# Substitutions in a minibinder against a CDI immunity protein

The target was a CDI immunity protein domain-containing protein from Eubacteriales, or possibly one domain of it.

Target sequence: MARTFRIEEEELLSIAHFPVKALFDMVPDSCFKSTIKYISNNSGFGENYGACVFWNDLDDYDKQNTPFYDGAEFGLHNGDEVIISTKELLYYLNLICKKYCEDHPEDNVEIMKYIDDFKIINKLC

Starting binder: MTRAERFLEKHGYSEEDIKLPLEVEKALKNGDVEEALRLIREAVESKDEEKIGQVKAIISVTYKENKEIGKYLKKEFLRLAAQ

Computed backbone of the complex, before any changes:
Amino acid sequence: MARTFRIEEEELLSIAHFPVKALFDMVPDSCFKSTIKYISNNSGFGENYGACVFWNDLDDYDKQNTPFYDGAEFGLHNGDEVIISTKELLYYLNLICKKYCEDHPEDNVEIMKYIDDFKIINKLC
Amino acid sequence: MTRAERFLEKHGYSEEDIKLPLEVEKALKNGDVEEALRLIREAVESKDEEKIGQVKAIISVTYKENKEIGKYLKKEFLRLAAQ
Repeated sequence: MARTFRIEEEELLSIAHFPVKALFDMVPDSCFKSTIKYISNNSGFGENYGACVFWNDLDDYDKQNTPFYDGAEFGLHNGDEVIISTKELLYYLNLICKKYCEDHPEDNVEIMKYIDDFKIINKLC
Repeated sequence: MTRAERFLEKHGYSEEDIKLPLEVEKALKNGDVEEALRLIREAVESKDEEKIGQVKAIISVTYKENKEIGKYLKKEFLRLAAQ
């Protein structure tokens, strides 16, 4: 059975992580696999009301004005934003991918590959 | 302008693409929960995945800012989505 919200409030590691929940909840099922694929290669993604941005996604102007950060920044158009670590991002990836694969078992192999790729590139294996 | 807004502009998203969440935010700021529900219902009934995603994001933001209203909107969204 398809889940309507990808992350529940009680599953957040911190109350400051509501932008992470909002952005992932916004991702439609039709875009879910491609979103995980982008993240698996430390590439940011955007929906029309928010974006997930890795430090290497920043242009030269933003890099000059932004200290380096591990992981990714999740920001919404309303100004809410948070930076989460790569380990925290892995926690959310495992959470949302498990729920997605329960509803889409045909995608399990592909999704698990992307999670493994993310672990490898970020040396979390 | 936030880094997320700059990222969205570089990838071709515009304010026109986010009219729905802006209108829901406007209704809630004015205390017009009925109008917010009307917009959410319209998004669910349209079956437009992007619009549905936008209202889910707004419900999450609302839940953070006003738990009682956020819970109410989430409950109504789930009821509409199950139809």

Every statement about binding came from a computed assessment of a modelled interface, so neither structures nor outcomes were measured.

## R3->E/K74->E/F77->R

This mutant greatly reduced predicted binding relative to the start. Binder R3 in helix 1 had formed a salt bridge with target E73. In helix 5, K74 had paired with target E8 and E9, and F77 had rested on target T4 and F5. The mutant could not be placed reliably, leaving its contacts unknown. Acids facing acids probably contributed, although no substitution was tested alone.

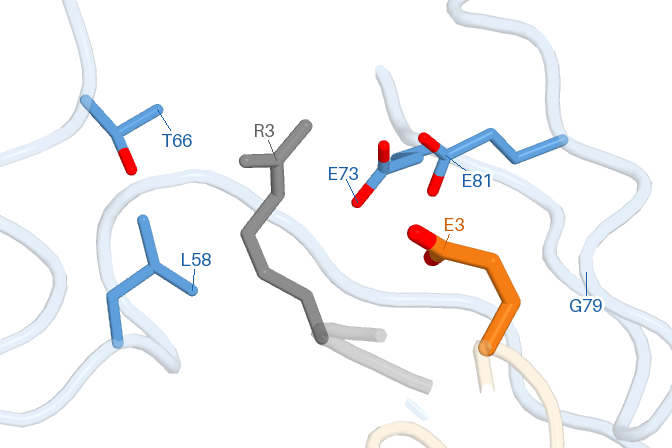
R3->E overlaid on the earlier pose near target L58, T66 and E73, with the old side chain gray, the new one orange and target residues blue. Each close-up shows one of several predicted models, with close polar atoms joined by dashes; the description keeps to bonds found in a majority of the models.

## P21->Y/E25->Q/Y63->N

Predicted binding was sharply reduced by these substitutions. Binder Y21 kept the proline's contact with target Y49, while Q25 had no stable partner. In helix 4, N63 hydrogen-bonded to target E9 but gave up the tyrosine's packing against target F18. Binder Q54 and S60 also lost hydrogen bonds, suggesting a disturbance along that helix.

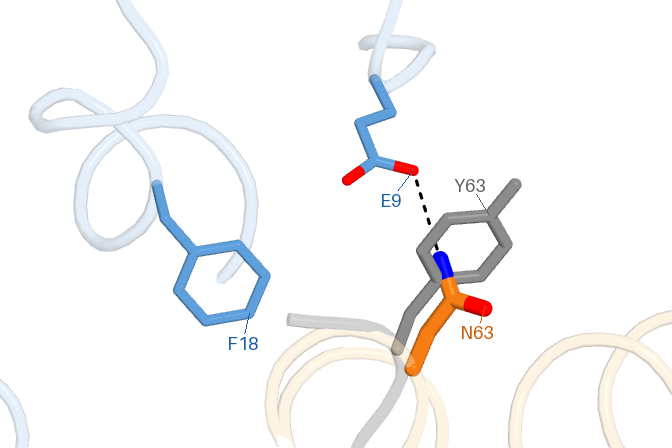
Y63->N beside target E9 and F18.

## F7->Y/E65->Q/F77->L

Together these left predicted binding essentially unchanged. Binder Y7 lay against target F45, A51 and V53 as the phenylalanine had, and L77 still met target T4 and F5, so both patches appeared to accept similar side chains. Binder Q65 removed a negative charge near target D80, without a net benefit in this combination.

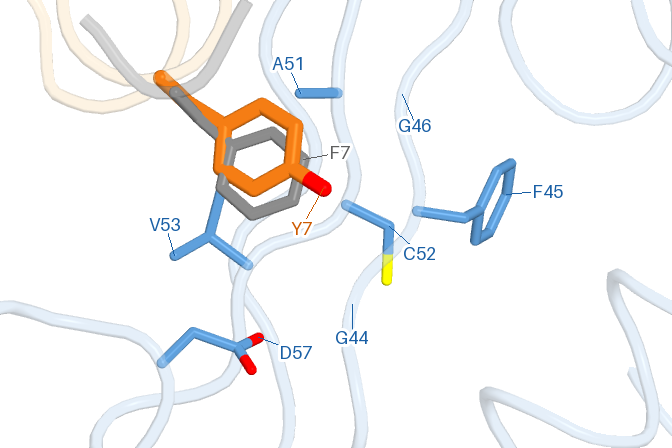
F7->Y among target F45, A51, V53 and D57.

## L8->W/D17->N/P21->R/K74->M

The mutant showed greatly reduced predicted binding, and its position on the target was uncertain. Binder L8 had fitted against target N48, G50 and A51, where tryptophan may have been too large. Methionine at binder position 74 could not replace the salt bridges to target E8 and E9. Neither possibility could be separated from the other substitutions.

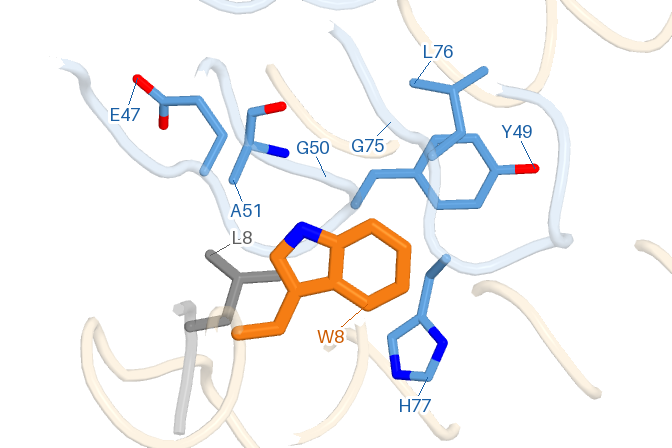
L8->W near target Y49, G50, A51 and H77.

## E23->D

E23->D made no appreciable difference to predicted binding. Neither acid at this helix 2 position held a lasting contact with the target, and the charge was conserved. The start remained the best design so far.

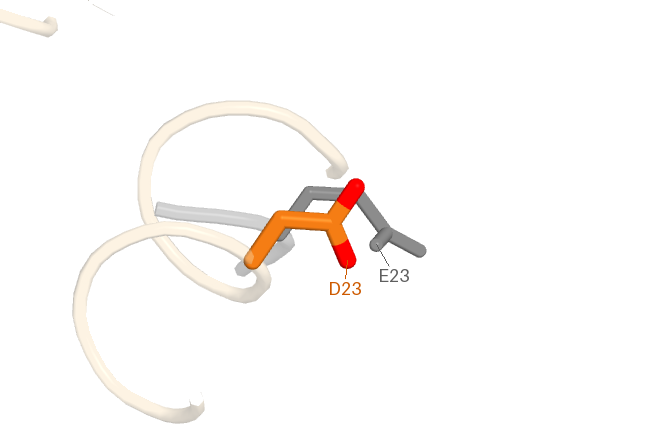
E23->D, with no target residue close enough to show.

## A57->W

With A57->W, predicted binding was strongly reduced. The helix 4 tryptophan touched target A22 and M26, as alanine had, but binder P21 lost target Y49 and binder Q54 lost target N48. The bulky ring probably held the neighbouring surfaces apart.

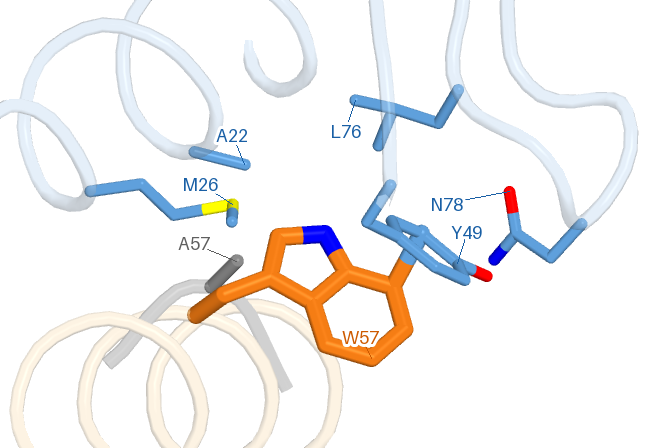
A57->W among target A22, M26, Y49 and L76.

## E50->M/G53->S/K74->F/L78->I

This combination also reduced predicted binding by a wide margin. Binder M50 only grazed the target, while S53 settled against target M26. Binder F74 retained target F5 but lost the salt bridges to target E8 and E9, and binder I78 no longer reached F5. The salt bridge from binder K10 to target D59 disappeared too. Lost charge pairing was one plausible cause.

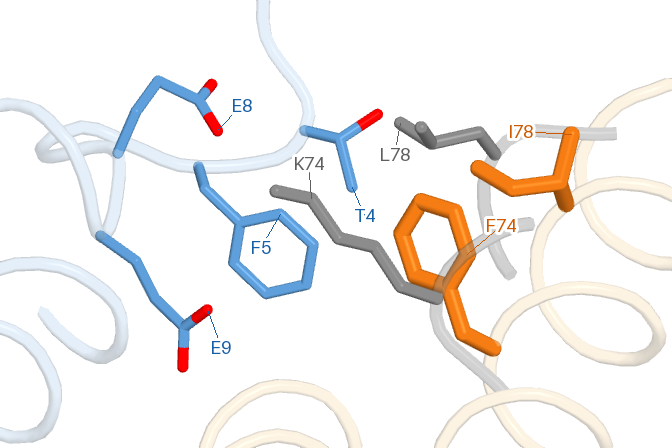
K74->F/L78->I beside target T4, F5, E8 and E9.

## E5->D/P21->D/L22->I/E65->N

Predicted binding was reduced in this mutant. The shorter binder D5 scarcely reached target H77, against which glutamate had packed. Binder D21 added a hydrogen bond to target Y49, but binder I18 lost its contact with that ring. Binder I22 and N65 had no stable partners. Looser packing around target Y49 and H77 may have outweighed the new bond.

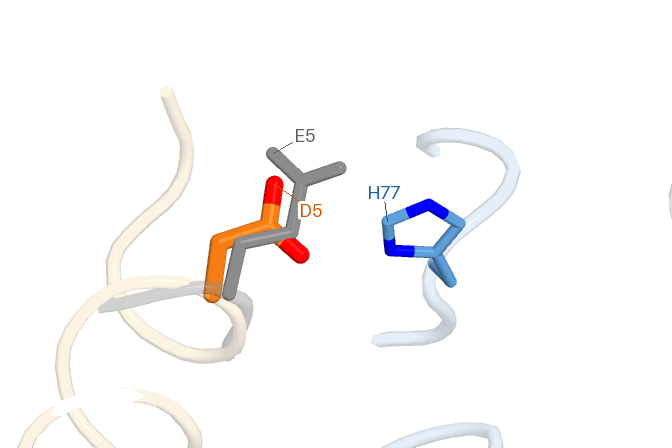
E5->D next to target H77.

## I18->T

I18->T left predicted binding about the same. The smaller loop residue kept target H77 but lost target Y49. New contacts from binder F7, Y13 and D17 may have compensated, and the substitution was not retained.

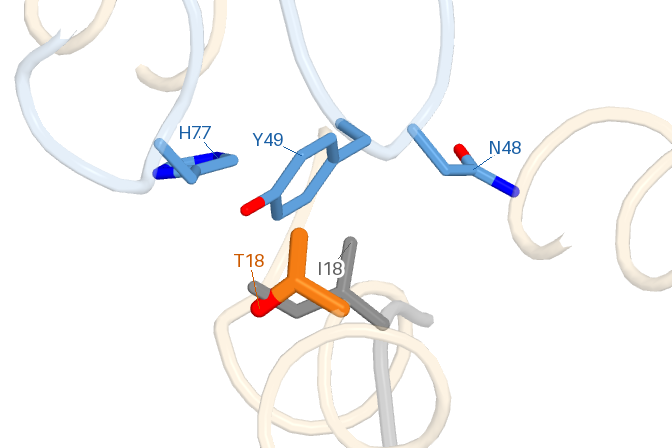
I18->T near target N48, Y49 and H77.

## A57->G

A57->G improved predicted binding. Without the methyl group that had met target A22 and M26, the position made only faint contact. Elsewhere, binder F7, D17 and E25 gained packing against target D57, N48 and Y49, respectively, although some contacts were lost, including the binder K10 salt bridge. Taken with the tryptophan result, this suggested that helix 4 sat better with minimal bulk here. The mutant became the best design so far.

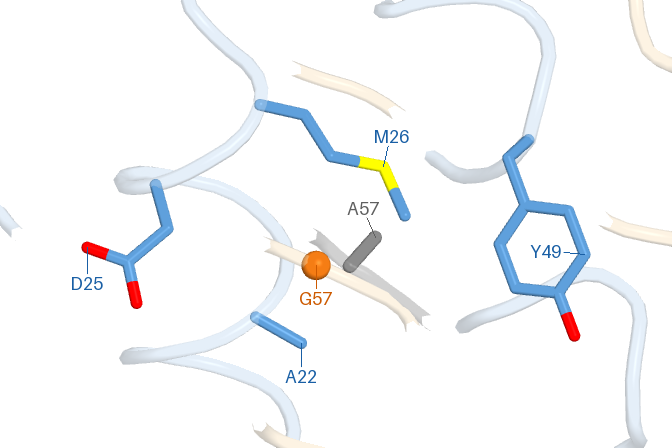
A57->G facing target A22, D25 and M26.

## Y13->F

On the G57 background, Y13->F left predicted binding effectively unchanged. The loop ring still touched target N48, though no longer target G46. Its hydroxyl seemed dispensable, but with no gain the tyrosine stayed.

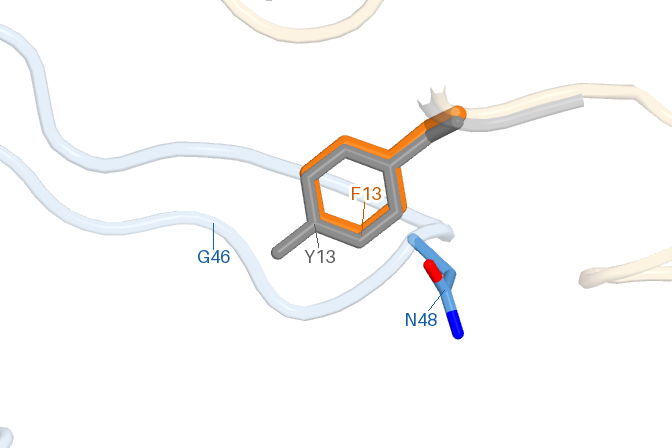
Y13->F beside target G46 and N48.

## D17->L

Predicted binding held steady with D17->L. Both side chains lay against target N48, suggesting that this loop contact did not require a charge. A new hydrogen bond from binder Y13 to target H77 brought no evident advantage, and D17 was kept.

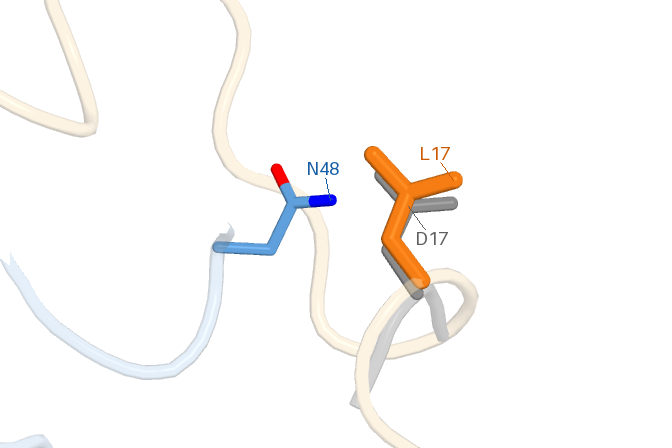
D17->L next to target N48.

## E5->Q/I18->F/Y63->Q/K64->A

These substitutions together improved predicted binding. Binder Q5 hydrogen-bonded to the backbone of target H77, a residue the glutamate had only brushed. Binder F18 kept the contacts with target N48, Y49 and H77, where a flat ring may have suited the aromatic neighbours. Binder Q63 gave up most of the tyrosine's packing, while A64 still touched target F18. Binder K74 lost its salt bridge to target E9. The gain could not be assigned to one substitution, and all four were carried forward.

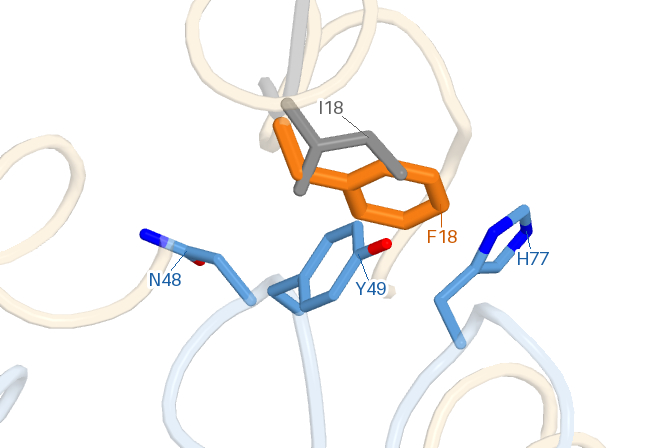
I18->F against target N48, Y49 and H77.

## L22->Q

L22->Q reduced predicted binding. Both residues at this helix 2 position only skimmed target Y49 and H77, and contacts were gained elsewhere, so the contacts did not explain the result. A hydrophobic side chain may have helped to support the binder's own structure here.

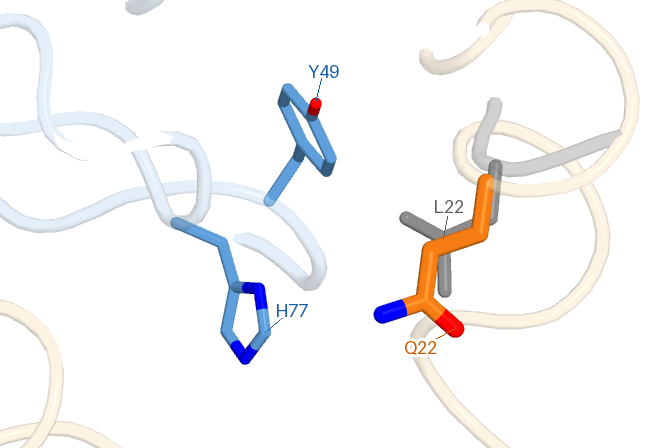
L22->Q near target Y49 and H77.

## Y13->V/L22->I/S60->A

Predicted binding was improved, making this mutant the best design so far. Binder V13 met target E47 in place of G46 and N48. Binder I22 now packed against target H77, which also gained a hydrogen bond from binder E15. In helix 4, A60 stayed against target K21 and A22 while losing the serine's hydrogen bonds to target K21 and D25, so those bonds appeared dispensable. Individual contributions remained unresolved, and I22 had earlier been part of a mutant with reduced predicted binding.

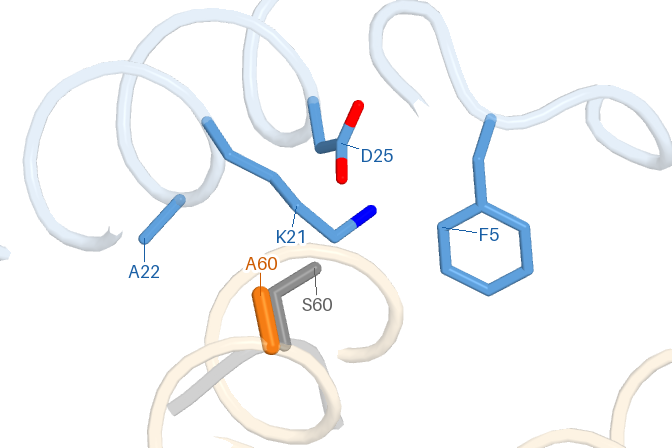
S60->A facing target K21, A22 and D25.

## G53->S/K67->E/A81->S

No clear change in predicted binding followed these substitutions. Binder S53 gained packing against target M26 and P28. In helix 5, E67 lost the lysine's salt bridge to target E9, and S81 lost the alanine's contact with target R3. The effects may have cancelled or each been small, and none of the substitutions was kept.

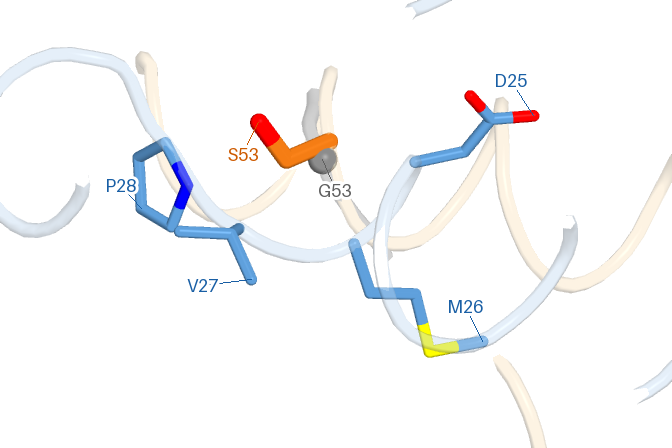
G53->S beside target D25, M26 and P28.

## E49->R/I52->F/A64->R/A81->E

This set greatly reduced predicted binding and yielded no dependable model of the complex. Binder E49, A64 and A81 had touched target P28, F18 and R3, respectively, while binder I52 had no regular partner. Long charged residues replacing alanines might have fitted poorly, but there were no reliable new contacts to support that reading.

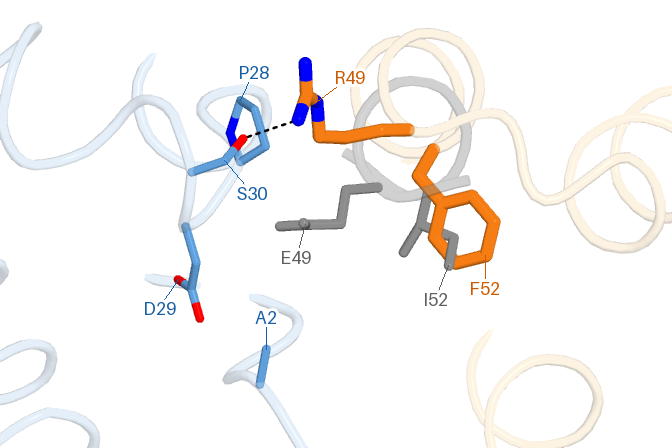
E49->R/I52->F near target A2, P28, D29 and S30.

## A4->I/Q54->R/K56->P/Q63->H

Predicted binding was heavily reduced in this mutant. Binder I4 touched a broader patch around target G75, and binder H63 kept a hydrogen bond to target E9. Binder R54 exchanged its predecessor's hydrogen bond to target N48 for a salt bridge with target E47. Binder P56 lost the bond to the backbone of target T4, and binder Q5 and E15 lost theirs to target H77. Proline may have distorted helix 4, or isoleucine displaced helix 1, despite the added contacts.

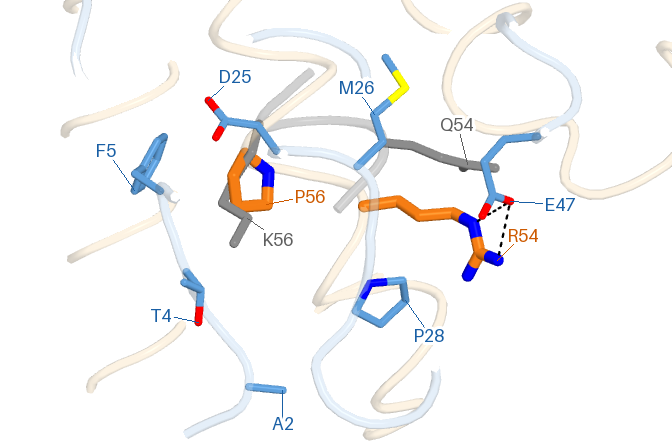
Q54->R/K56->P among target T4, F5, D25, M26 and E47.

## E49->R

On its own, E49->R greatly reduced predicted binding. The helix 4 arginine hydrogen-bonded to target S30 but lost the packing against target P28. Farther away, binder V13 lost target E47 and binder E15 lost target H77, suggesting a shift across the interface. This substitution could therefore have accounted for much of the loss in the earlier mutant containing it.

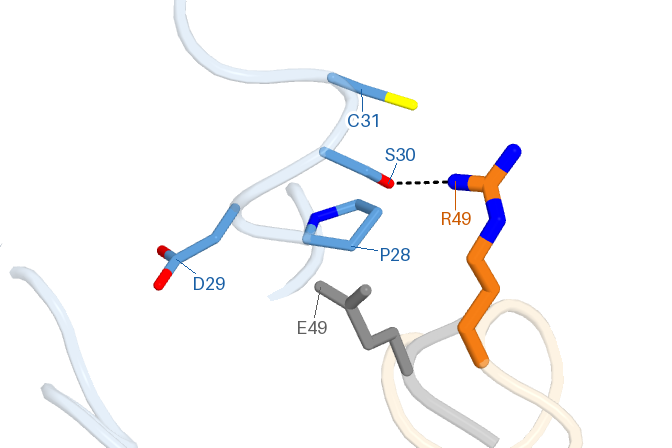
E49->R beside target P28, D29 and S30.

## The resulting design

The best design overall was E5->Q/Y13->V/I18->F/L22->I/A57->G/S60->A/Y63->Q/K64->A. Its predicted binding was greatly improved over the start, and its interface was modelled with confidence.

Final binder: MTRAQRFLEKHGVSEEDFKLPIEVEKALKNGDVEEALRLIREAVESKDEEKIGQVKGIIAVTQAENKEIGKYLKKEFLRLAAQ

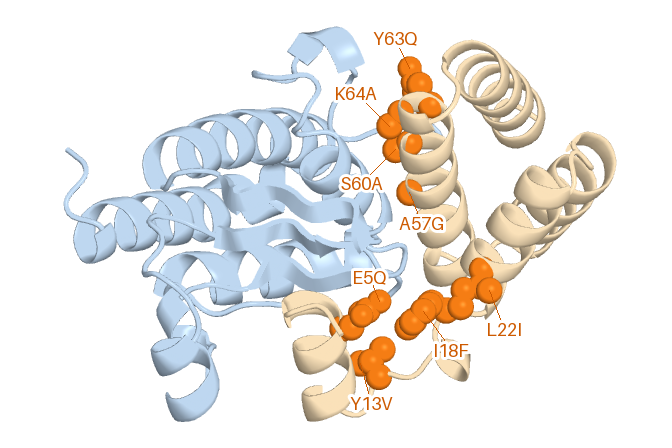
The final complex, with the target pale blue, the binder pale orange and side chains that differ from the start as orange spheres.

## What this target wanted from a binder

The predictions favored small residues where binder helix 4 crossed target K21, A22 and M26. The clearest evidence was at position 57, where glycine outperformed alanine and tryptophan did far worse. Binder A60 and A64 fitted the same pattern, though they entered only in combinations. Around them, binder Q54, K56 and Q63 supplied hydrogen bonds to target N48, T4 and E9, respectively.

The favored models covered target F45, A51 and V53 with an aromatic residue at binder position 7, with L8 alongside. They surrounded target Y49 and H77 with nonpolar binder F18, P21 and I22, plus hydrogen bonds from binder Q5, E15 and E25. Hydrophobic residues at binder positions 59, 77 and 78 covered target F5. Basic binder R3, R6, K67 and K74 paired with target E73, D62, E9 and E8, respectively, although K67 appeared expendable.

The predictions argued most directly against bulk at binder position 57, arginine at 49 and glutamine at 22. Replacing binder R3, P21 or K74, or placing proline at 56, also accompanied reduced predicted binding, but always alongside other substitutions, so those warnings were less certain.